# Reading a Nanobody Interface on a DUF3006 Domain

## The surface under the binder

The target is a DUF3006 domain-containing protein from Bacillota. The starting nanobody covers a patch with nonpolar Ile28 and Val17, the aromatic ring of His15, and several acids: Asp12, Glu25, Glu26 and Glu51. Arg27 and Arg33 add positive charge. All three CDR loops take part.

Target: MKDKAVVDRIVDGLHAVLLVGESEEERIVPLARLPEGVREGMWLEVRFDGETLVEAEIDHEETERVKKRIAAKLEALRRRGLKGM

Starting binder: QVQLVESGGGLVQAGGSLRLSCAASGSIGRIYYMGWYRQAPGKQREVVATSAIDGDTVYADSVKGRFTISRDNDKNTVDLQMNNLKPEDTADYYCRAYVRYDGGRLGEYWGQGTQVTVSS

This is the structural model for those sequences.
């Protein structure tokens, strides 16, 4: 069964502390086990086997919010003639 | 609440060996990581070696091949065997643990440190 989680913080560049489920249970996982591009504040769907993270993927609702914000930023950059920001 | 107590530090000549030990006591819960960190004068604290509950270990490049971390879950200890010591290894060495409790809280704990001095 998958739970929703948010990345609370990244520690030593090696581990991420997640707040998992409605209880916001704190768990620490290796950053290497998360999808590339995961940052603090991102939402994930996760599954644990005991203490081990066995599945993680980016939450699509949060992905859509980020896409919307990026699109607005890109539109602002296009109007100003700025690139790559 | 967890207390971490380091032991085994001291003065050793270059090329020598020391074994550091860290024992956890108190309201231990499930210890997720235990590890060793060090801080030399004028430098930032750095990770030396960590041992995770799933058996994964990480070593700093500067100590790989010379240091070995080992964990005893029955005693709630983590040891650092330090061989072929160099003056560059001189630092305060700190034990760190991440502990997960029932109810989903994560605790972070540090020991008081033990000094290692390697003379040339």
């Amino acid at each position: 069964m998958k739970d929703k989680a948010v990345v609370d913080r990244i520690v030593d560049g090696l581990h991420a502390v997640l707040l998992v489920g409605e209880s916001e249970e704190e768990r620490i996982v290796p950053l290497a086990r998360l999808p590339e591009g995961v940052r603090e504040g991102m939402w994930l769907e996760v599954r644990f086997d005991g203490e081990t993270l066995v599945e993680a993927e980016i939450d699509h609702e949060e992905t859509e919010r980020v896409k919307k914000r990026i699109a607005a930023k890109l539109e602002a950059l296009r109007r100003r003639g700025l690139k790559g920001m | 609440q967890v207390q971490l107590v380091e032991s085994g530090g001291g003065l050793v000549q270059a090329g020598g060996s020391l074994r550091l030990s860290c024992a956890a006591s108190g309201s231990i819960g499930r210890i997720y990581y235990m590890g060793w960190y060090r801080q030399a004068p004028g430098k930032q604290r750095e990770v030396v070696a960590t041992s995770a509950i799933d058996g994964d270990t990480v070593y700093a490049d500067s100590v790989k091949g010379r240091f070995t971390i080992s964990r005893d879950n029955d005693k709630n200890t983590v040891d650092l065997q330090m061989n072929n010591l160099k003056p560059e290894d001189t630092a305060d060495y700190y034990c760190r643990a991440y502990v997960r409790y029932d109810g989903g809280r994560l605790g972070e704990y540090w020991g008081q440190g033990t000094q290692v001095t390697v003379s040339s």

Numbering is sequential along each chain, not an antibody scheme. Structures and outcomes alike are computed; no mutant here has been tested at the bench. Each mutant is built on the baseline, the best design so far, and replaces it only if predicted to bind better.

## CDR1 facing His15

Problem: Would Y33R/D54E/R100K, one mutation in each CDR, help or hurt the interaction with the target?

Solution: Hurt; binding is predicted to be worse. In the baseline, binder Tyr33 hydrogen-bonds to His15 and packs on it and Ile28, Asp54 pairs with Arg33, and Arg100 pairs with Glu25 and Glu51. The mutant's placement is too uncertain to read new contacts. D54E and R100K keep their charges, whereas Y33R swaps an aromatic ring for a charge, a possible but unisolated cause.

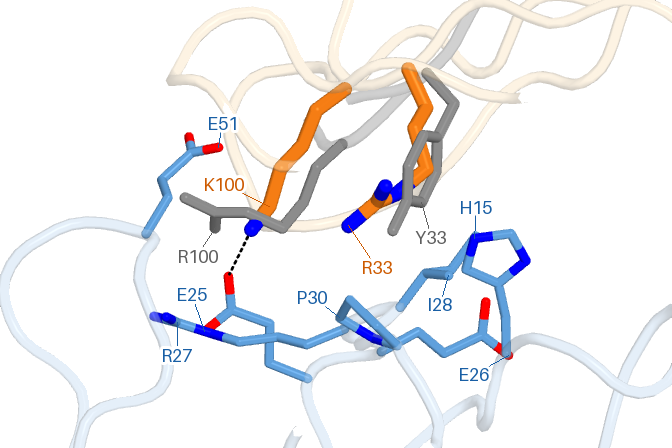
Y33R and R100K near target residues including His15, Ile28 and Glu51; old side chains are gray, new ones orange, target residues blue. Here and below, any dashes link polar atoms that lie close in one sampled model; the description keeps to bonds found in a majority of the models.

Problem: For binding to the target, is the Y33D variant, changed only in CDR1, an upgrade or a downgrade?

Solution: A downgrade, by prediction. Tyr33 again starts out against His15 and Ile28, and the model cannot settle where the mutant sits. Aspartate is small and charged, so it probably cannot replace the ring's packing on Ile28.

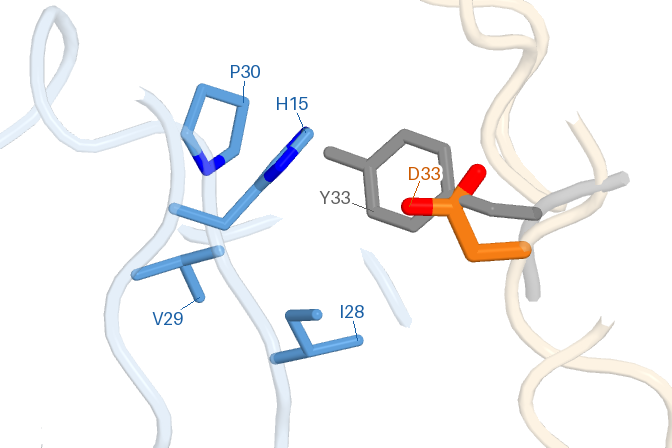
Y33D with target residues His15, Ile28, Val29 and Pro30.

## CDR2 and its neighbors

Problem: I only have budget for variants that improve binding. Does A52L, in CDR2, qualify?

Solution: It qualifies; predicted binding goes up by a large margin, and Leu52 joins the baseline. Ala52 has no steady contact with the target, while Leu52 packs on His15, Ile28, Val29 and Pro30. Nearby, Tyr37 and Val47 now pack on Asp12, and Asp56 on Pro30. The likely reason is that a larger nonpolar side chain reaches a surface alanine leaves uncovered.

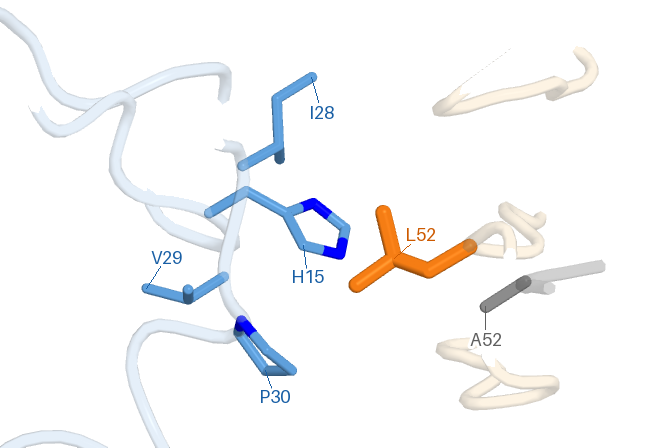
A52L with target residues His15, Ile28, Val29 and Pro30.

Problem: Does the binder bind the target better with R30K/Y33T in CDR1 and G104Y in CDR3?

Solution: No, the prediction is worse. Lys30 keeps the salt bridge to Glu51 but not arginine's packing there. Thr33 still touches Ile28 but loses His15, and Leu52 also loses Ile28. Tyr104 keeps the backbone pairing with Glu26 and adds packing on Ser23 and Glu25. Those additions evidently don't compensate; the smaller Thr33 may contribute, though the trio can't be separated.

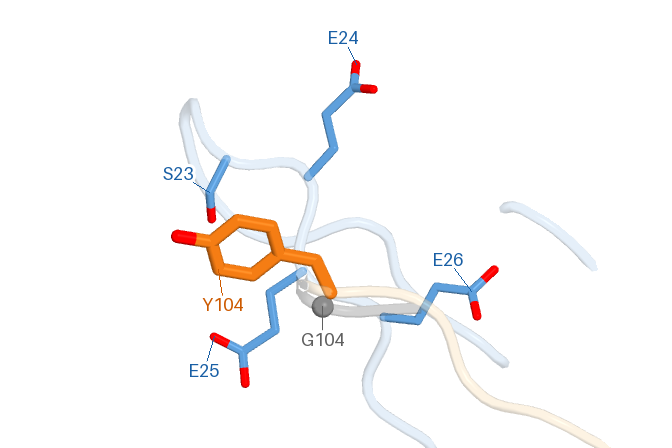
G104Y with target residues Ser23, Glu24, Glu25 and Glu26.

Problem: Would I53F, in CDR2, help or hurt the interaction with the target?

Solution: Hurt, and the predicted loss is large. Both Ile53 and Phe53 pack on Glu51, so the direct contact survives. The losses are next door: Leu52 leaves Ile28 and Val29, and Asp56 leaves Pro30. Phenylalanine's extra bulk may push the loop out of place.

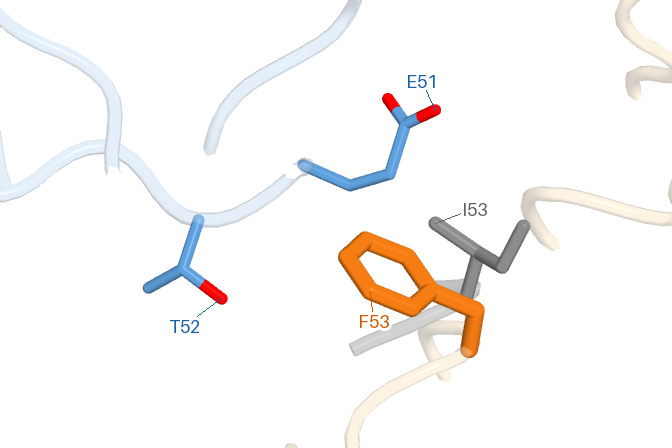
I53F with target residues Glu51 and Thr52.

Problem: For binding to the target, is the Y32F/T50V/I53T variant, altered in CDR1 and CDR2, an upgrade or a downgrade?

Solution: A downgrade, and a steep one by prediction. In the baseline, Tyr32 packs on Arg27 and Ile28 and hydrogen-bonds to Glu51, Thr50 packs on His15, and Ile53 packs on Glu51. No reliable arrangement emerges for the mutant. Phe32 lacks the hydroxyl needed for a side-chain hydrogen bond, but the blame cannot be assigned among three mutations.

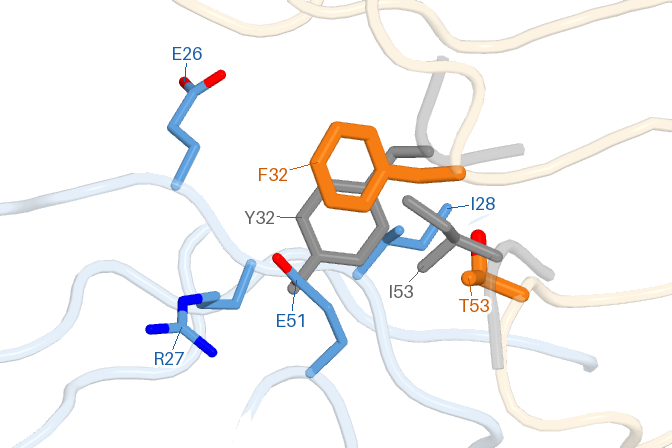
Y32F and I53T with target residues Glu26, Arg27, Ile28 and Glu51.

## CDR3 along Glu26

Problem: I only have budget for variants that improve binding. Does L106N, in CDR3, qualify?

Solution: It doesn't; predicted binding goes down sharply. Leu106 packs on Val17, Glu26 and Ile28, and its backbone hydrogen-bonds to Glu26. With asparagine, the modeled position is no longer dependable. A polar amide is probably a poor substitute for leucine against Val17 and Ile28.

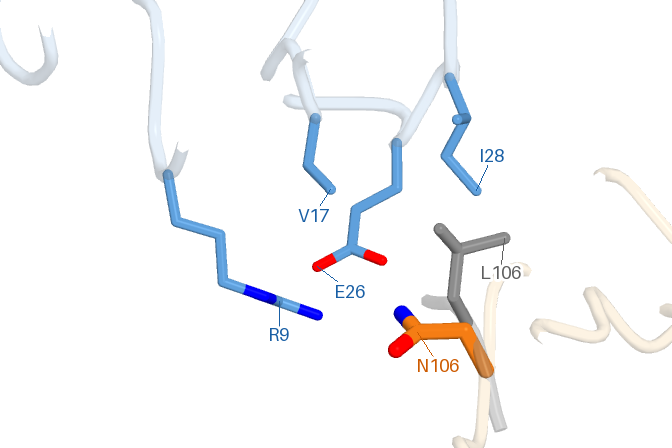
L106N with target residues Arg9, Val17, Glu26 and Ile28.

Problem: Does the binder bind the target better with R105P, also in CDR3?

Solution: No, worse, according to the model. Arg105 and Pro105 each make only marginal contact with Glu26. What disappears is the backbone pairing between neighboring Gly104 and Glu26. Proline's rigid backbone may disturb that pairing.

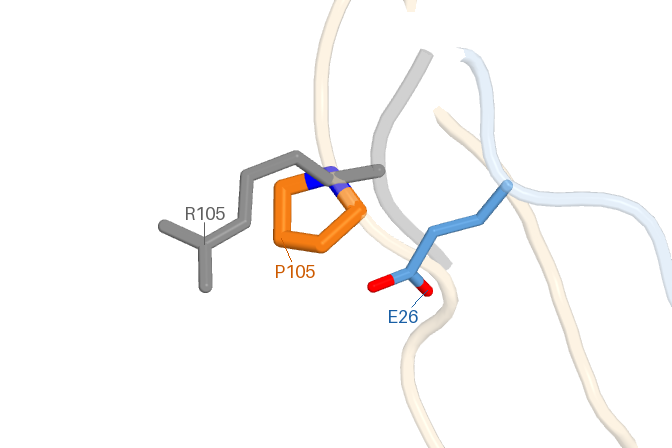
R105P with target residue Glu26.

Problem: Would R30K/R96K/R100Q, one mutation in CDR1 and two in CDR3, help or hurt the interaction with the target?

Solution: Help; binding is predicted to improve, and all three mutations enter the baseline. Lys30 keeps its salt bridge to Glu51 without the packing, and Lys96 keeps its bridge to Asp12. Gln100 gives up arginine's salt bridges to Glu25 and Glu51, still packs on Glu25, and gains a hydrogen bond to the backbone of Glu26. Val58 gains His15, while Leu52 loses Ile28. Removing a positive charge close to target Arg27 may help, but no variant isolates it.

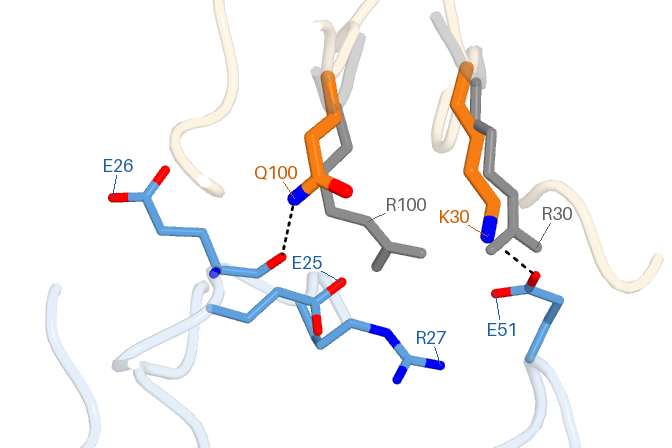
R30K and R100Q with target residues Glu25, Glu26, Arg27 and Glu51.

Problem: For binding to the target, is the D54R/G104R/R105H variant, spanning CDR2 and CDR3, an upgrade or a downgrade?

Solution: A downgrade, with a large predicted drop. Arg54 still packs on Glu51 but loses Asp54's packing and hydrogen bond to Thr52. Arg104 keeps the backbone pairing with Glu26, bridges to Glu24 and hydrogen-bonds to the backbone of Ser23. His105 gives up Arg105's salt bridge to Glu26, and Val47 loses Asp12. New polar contacts do not rescue the mutant, and the three effects remain tangled.

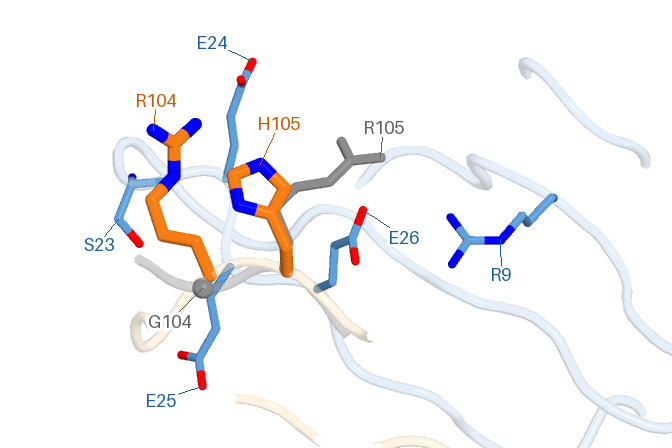
G104R and R105H with target residues Arg9, Ser23, Glu24, Glu25 and Glu26.

## Position 52 and the Glu26 edge

Problem: I only have budget for variants that improve binding. Does L52I, in CDR2, qualify?

Solution: It doesn't; the model expects far weaker binding. Leu52 packs on His15, Val29 and Pro30, whereas Ile52 holds only Pro30. Asp54 also loses its hydrogen bond to Thr52. Both side chains are nonpolar and similar in size, so shape probably matters here: isoleucine branches closer to the backbone.

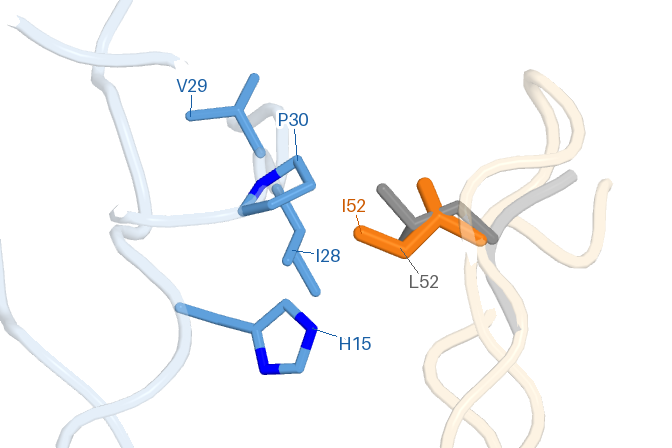
L52I with target residues His15, Ile28, Val29 and Pro30.

Problem: Does the binder bind the target better with L106R, in CDR3?

Solution: No, much worse by prediction. Leu106 packs on Glu26 and Ile28 and hydrogen-bonds to Glu26 through its backbone. The arginine version has no trustworthy placement. Putting a charge where leucine meets Ile28 is a plausible cause, in line with the polar replacement tried earlier.

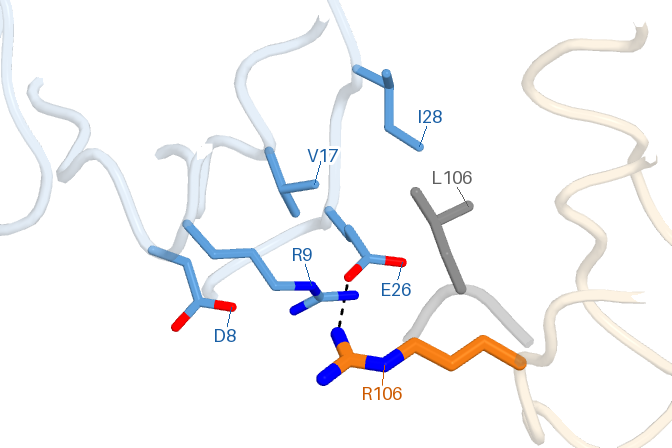
L106R with target residues Asp8, Arg9, Val17, Glu26 and Ile28.

Problem: Would G104E, in CDR3, help or hurt the interaction with the target?

Solution: Hurt, with a large predicted loss. Gly104 pairs backbone to backbone with Glu26, but Glu104 holds no lasting contact, and Gln100 loses its hydrogen bond to the Glu26 backbone. A negative side chain is probably repelled by the target's acidic stretch, Glu24 to Glu26.

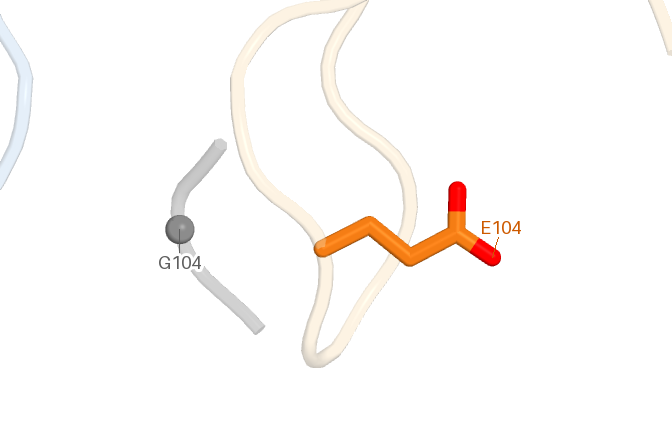
G104E, with the old binder laid onto the new pose; no target residue is close enough to be drawn.

## Around Ile28

Problem: For binding to the target, is the Y32K variant, changed in CDR1, an upgrade or a downgrade?

Solution: An upgrade, by prediction, and Lys32 becomes part of the baseline. Tyr32 packs on Arg27 and Ile28. Lys32 leaves both, packing on Glu51 and forming a salt bridge with it. A positive side chain suits this acid and likely outweighs the lost packing.

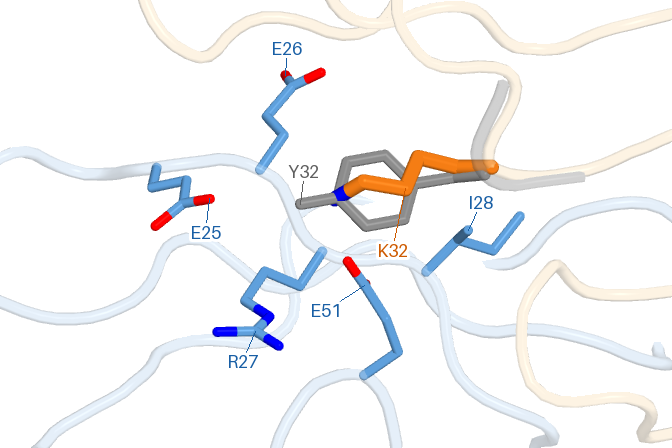
Y32K with target residues Glu25, Glu26, Arg27, Ile28 and Glu51.

Problem: I only have budget for variants that improve binding. Does Y98F, in CDR3, qualify?

Solution: It doesn't; predicted binding is flat, and Tyr98 stays. Either ring packs on Val11 and Ile28. The tyrosine hydroxyl has no contact of its own in the baseline, so its removal probably costs little.

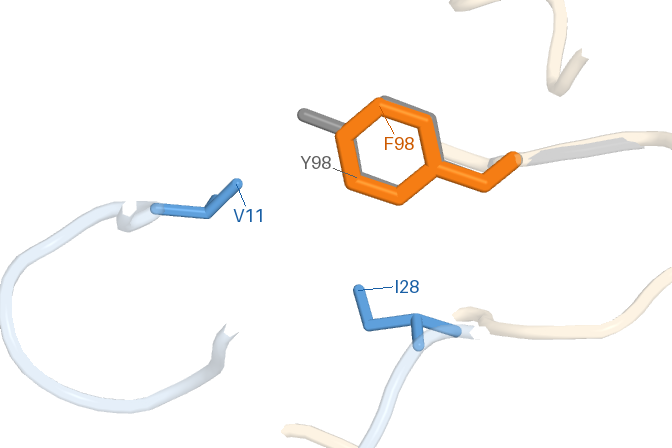
Y98F with target residues Val11 and Ile28.

## The CDR2 rim and its CDR3 partners

Problem: Does the binder bind the target better with D56V, in CDR2?

Solution: No, about the same in the model, so Asp56 remains. Both side chains pack on Pro30, and only aspartate forms a salt bridge with Arg33. That bridge seems to add little to the predicted binding.

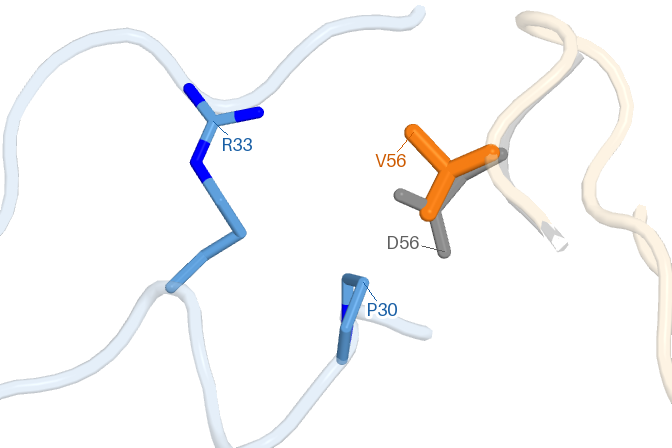
D56V with target residues Pro30 and Arg33.

Problem: Would D54S in CDR2 with G104P/L106F in CDR3 help or hurt the interaction with the target?

Solution: Hurt, badly, by prediction. Ser54 keeps Glu51 but loses the hydrogen bond to Thr52. Pro104 makes no steady contact, ending the pairing with Glu26. Phe106 packs only on Glu26, without Val17, Ile28 or the backbone hydrogen bond. Thr50 gains a hydrogen bond to His15, too little to compensate. Proline is generally poor at backbone pairing, but the three mutations are not separated.

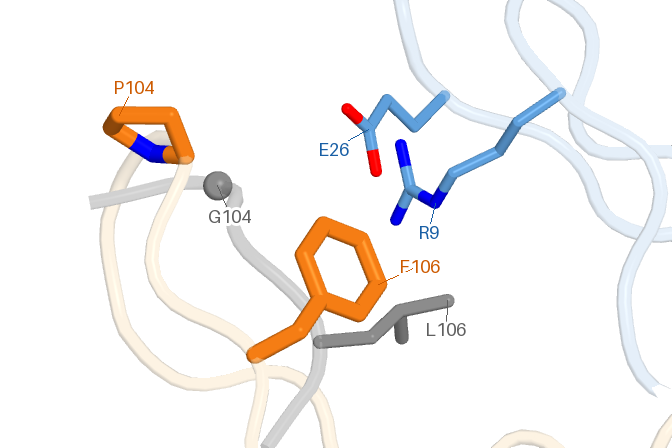
G104P and L106F with target residues Arg9 and Glu26, the old binder laid onto the new pose.

Problem: For binding to the target, is the T50Y variant, in CDR2, an upgrade or a downgrade?

Solution: A downgrade, the model predicts. Thr50 packs on His15; Tyr50 does too, adding Leu14 and a hydrogen bond to its backbone. Tyr98 also gains His15. Yet Leu52 loses His15 and Val29, and Asp56 loses Pro30. The large ring may crowd Leu52 away from its surface.

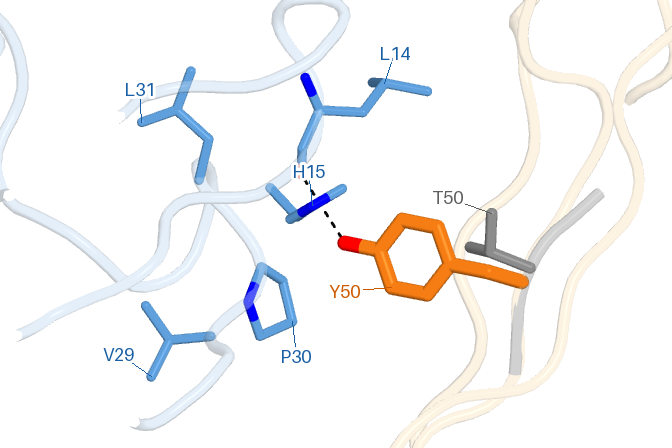
T50Y with target residues Leu14, His15, Val29, Pro30 and Leu31.

Problem: I only have budget for variants that improve binding. Does T50H/V58I in CDR2 with G104A in CDR3 qualify?

Solution: It doesn't; predicted binding falls steeply. His50 packs on His15 and adds Leu14, Ile58 keeps Leu14, and Ala104 keeps its pairing with Glu26. However, Leu52 loses His15, Tyr98 loses Val11, and Gln100 trades the Glu26 backbone for Glu25. These modest shifts don't fully explain so large a drop.

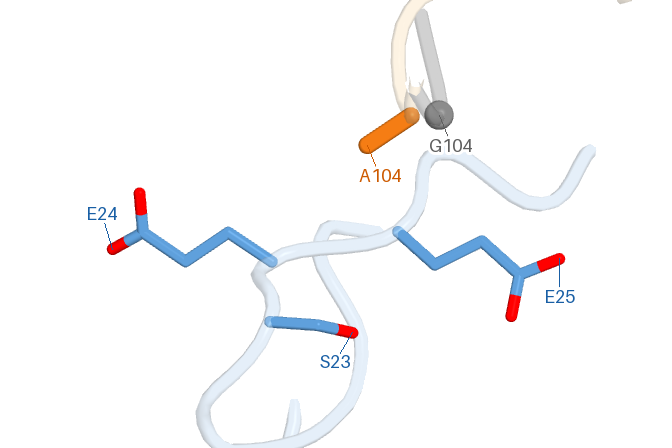
G104A with target residues Ser23, Glu24 and Glu25.

## What this target wants from a binder

The best design carries R30K, Y32K, A52L, R96K and R100Q, and is predicted to bind far better than the start.

Final binder: QVQLVESGGGLVQAGGSLRLSCAASGSIGKIKYMGWYRQAPGKQREVVATSLIDGDTVYADSVKGRFTISRDNDKNTVDLQMNNLKPEDTADYYCKAYVQYDGGRLGEYWGQGTQVTVSS

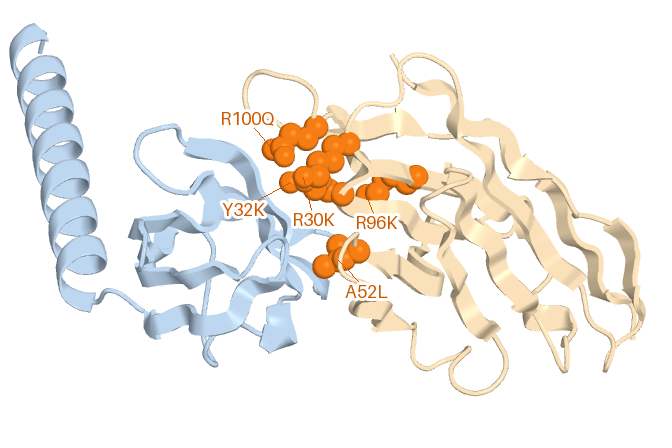
The whole final complex, target pale blue and binder pale orange, with side chains that differ from the start as orange spheres.

The predictions favor leucine at 52, packed on His15, Val29 and Pro30; alanine and isoleucine both fare far worse. They also favor leucine at 106 against Val17 and Ile28, where asparagine and arginine each fail alone. Tyr33 suits His15 and Ile28, and aspartate there is unfavorable.

Near Glu51, lysine at 32 is favored over tyrosine. Lys30, Lys96 and Gln100 arrived together, so their separate worth is unknown. Gly104 is best left alone: glutamate there is clearly unfavorable, while other replacements were tried only in combinations. Proline at 105 is also best avoided.

Bulky aromatics at 50 and 53 are disfavored, even when they keep their direct contacts. Positions 98 and 56 look more forgiving, since phenylalanine and valine respectively change little. The broader lesson is to protect the nonpolar core and the Glu26 pairing before adding contacts at the edge.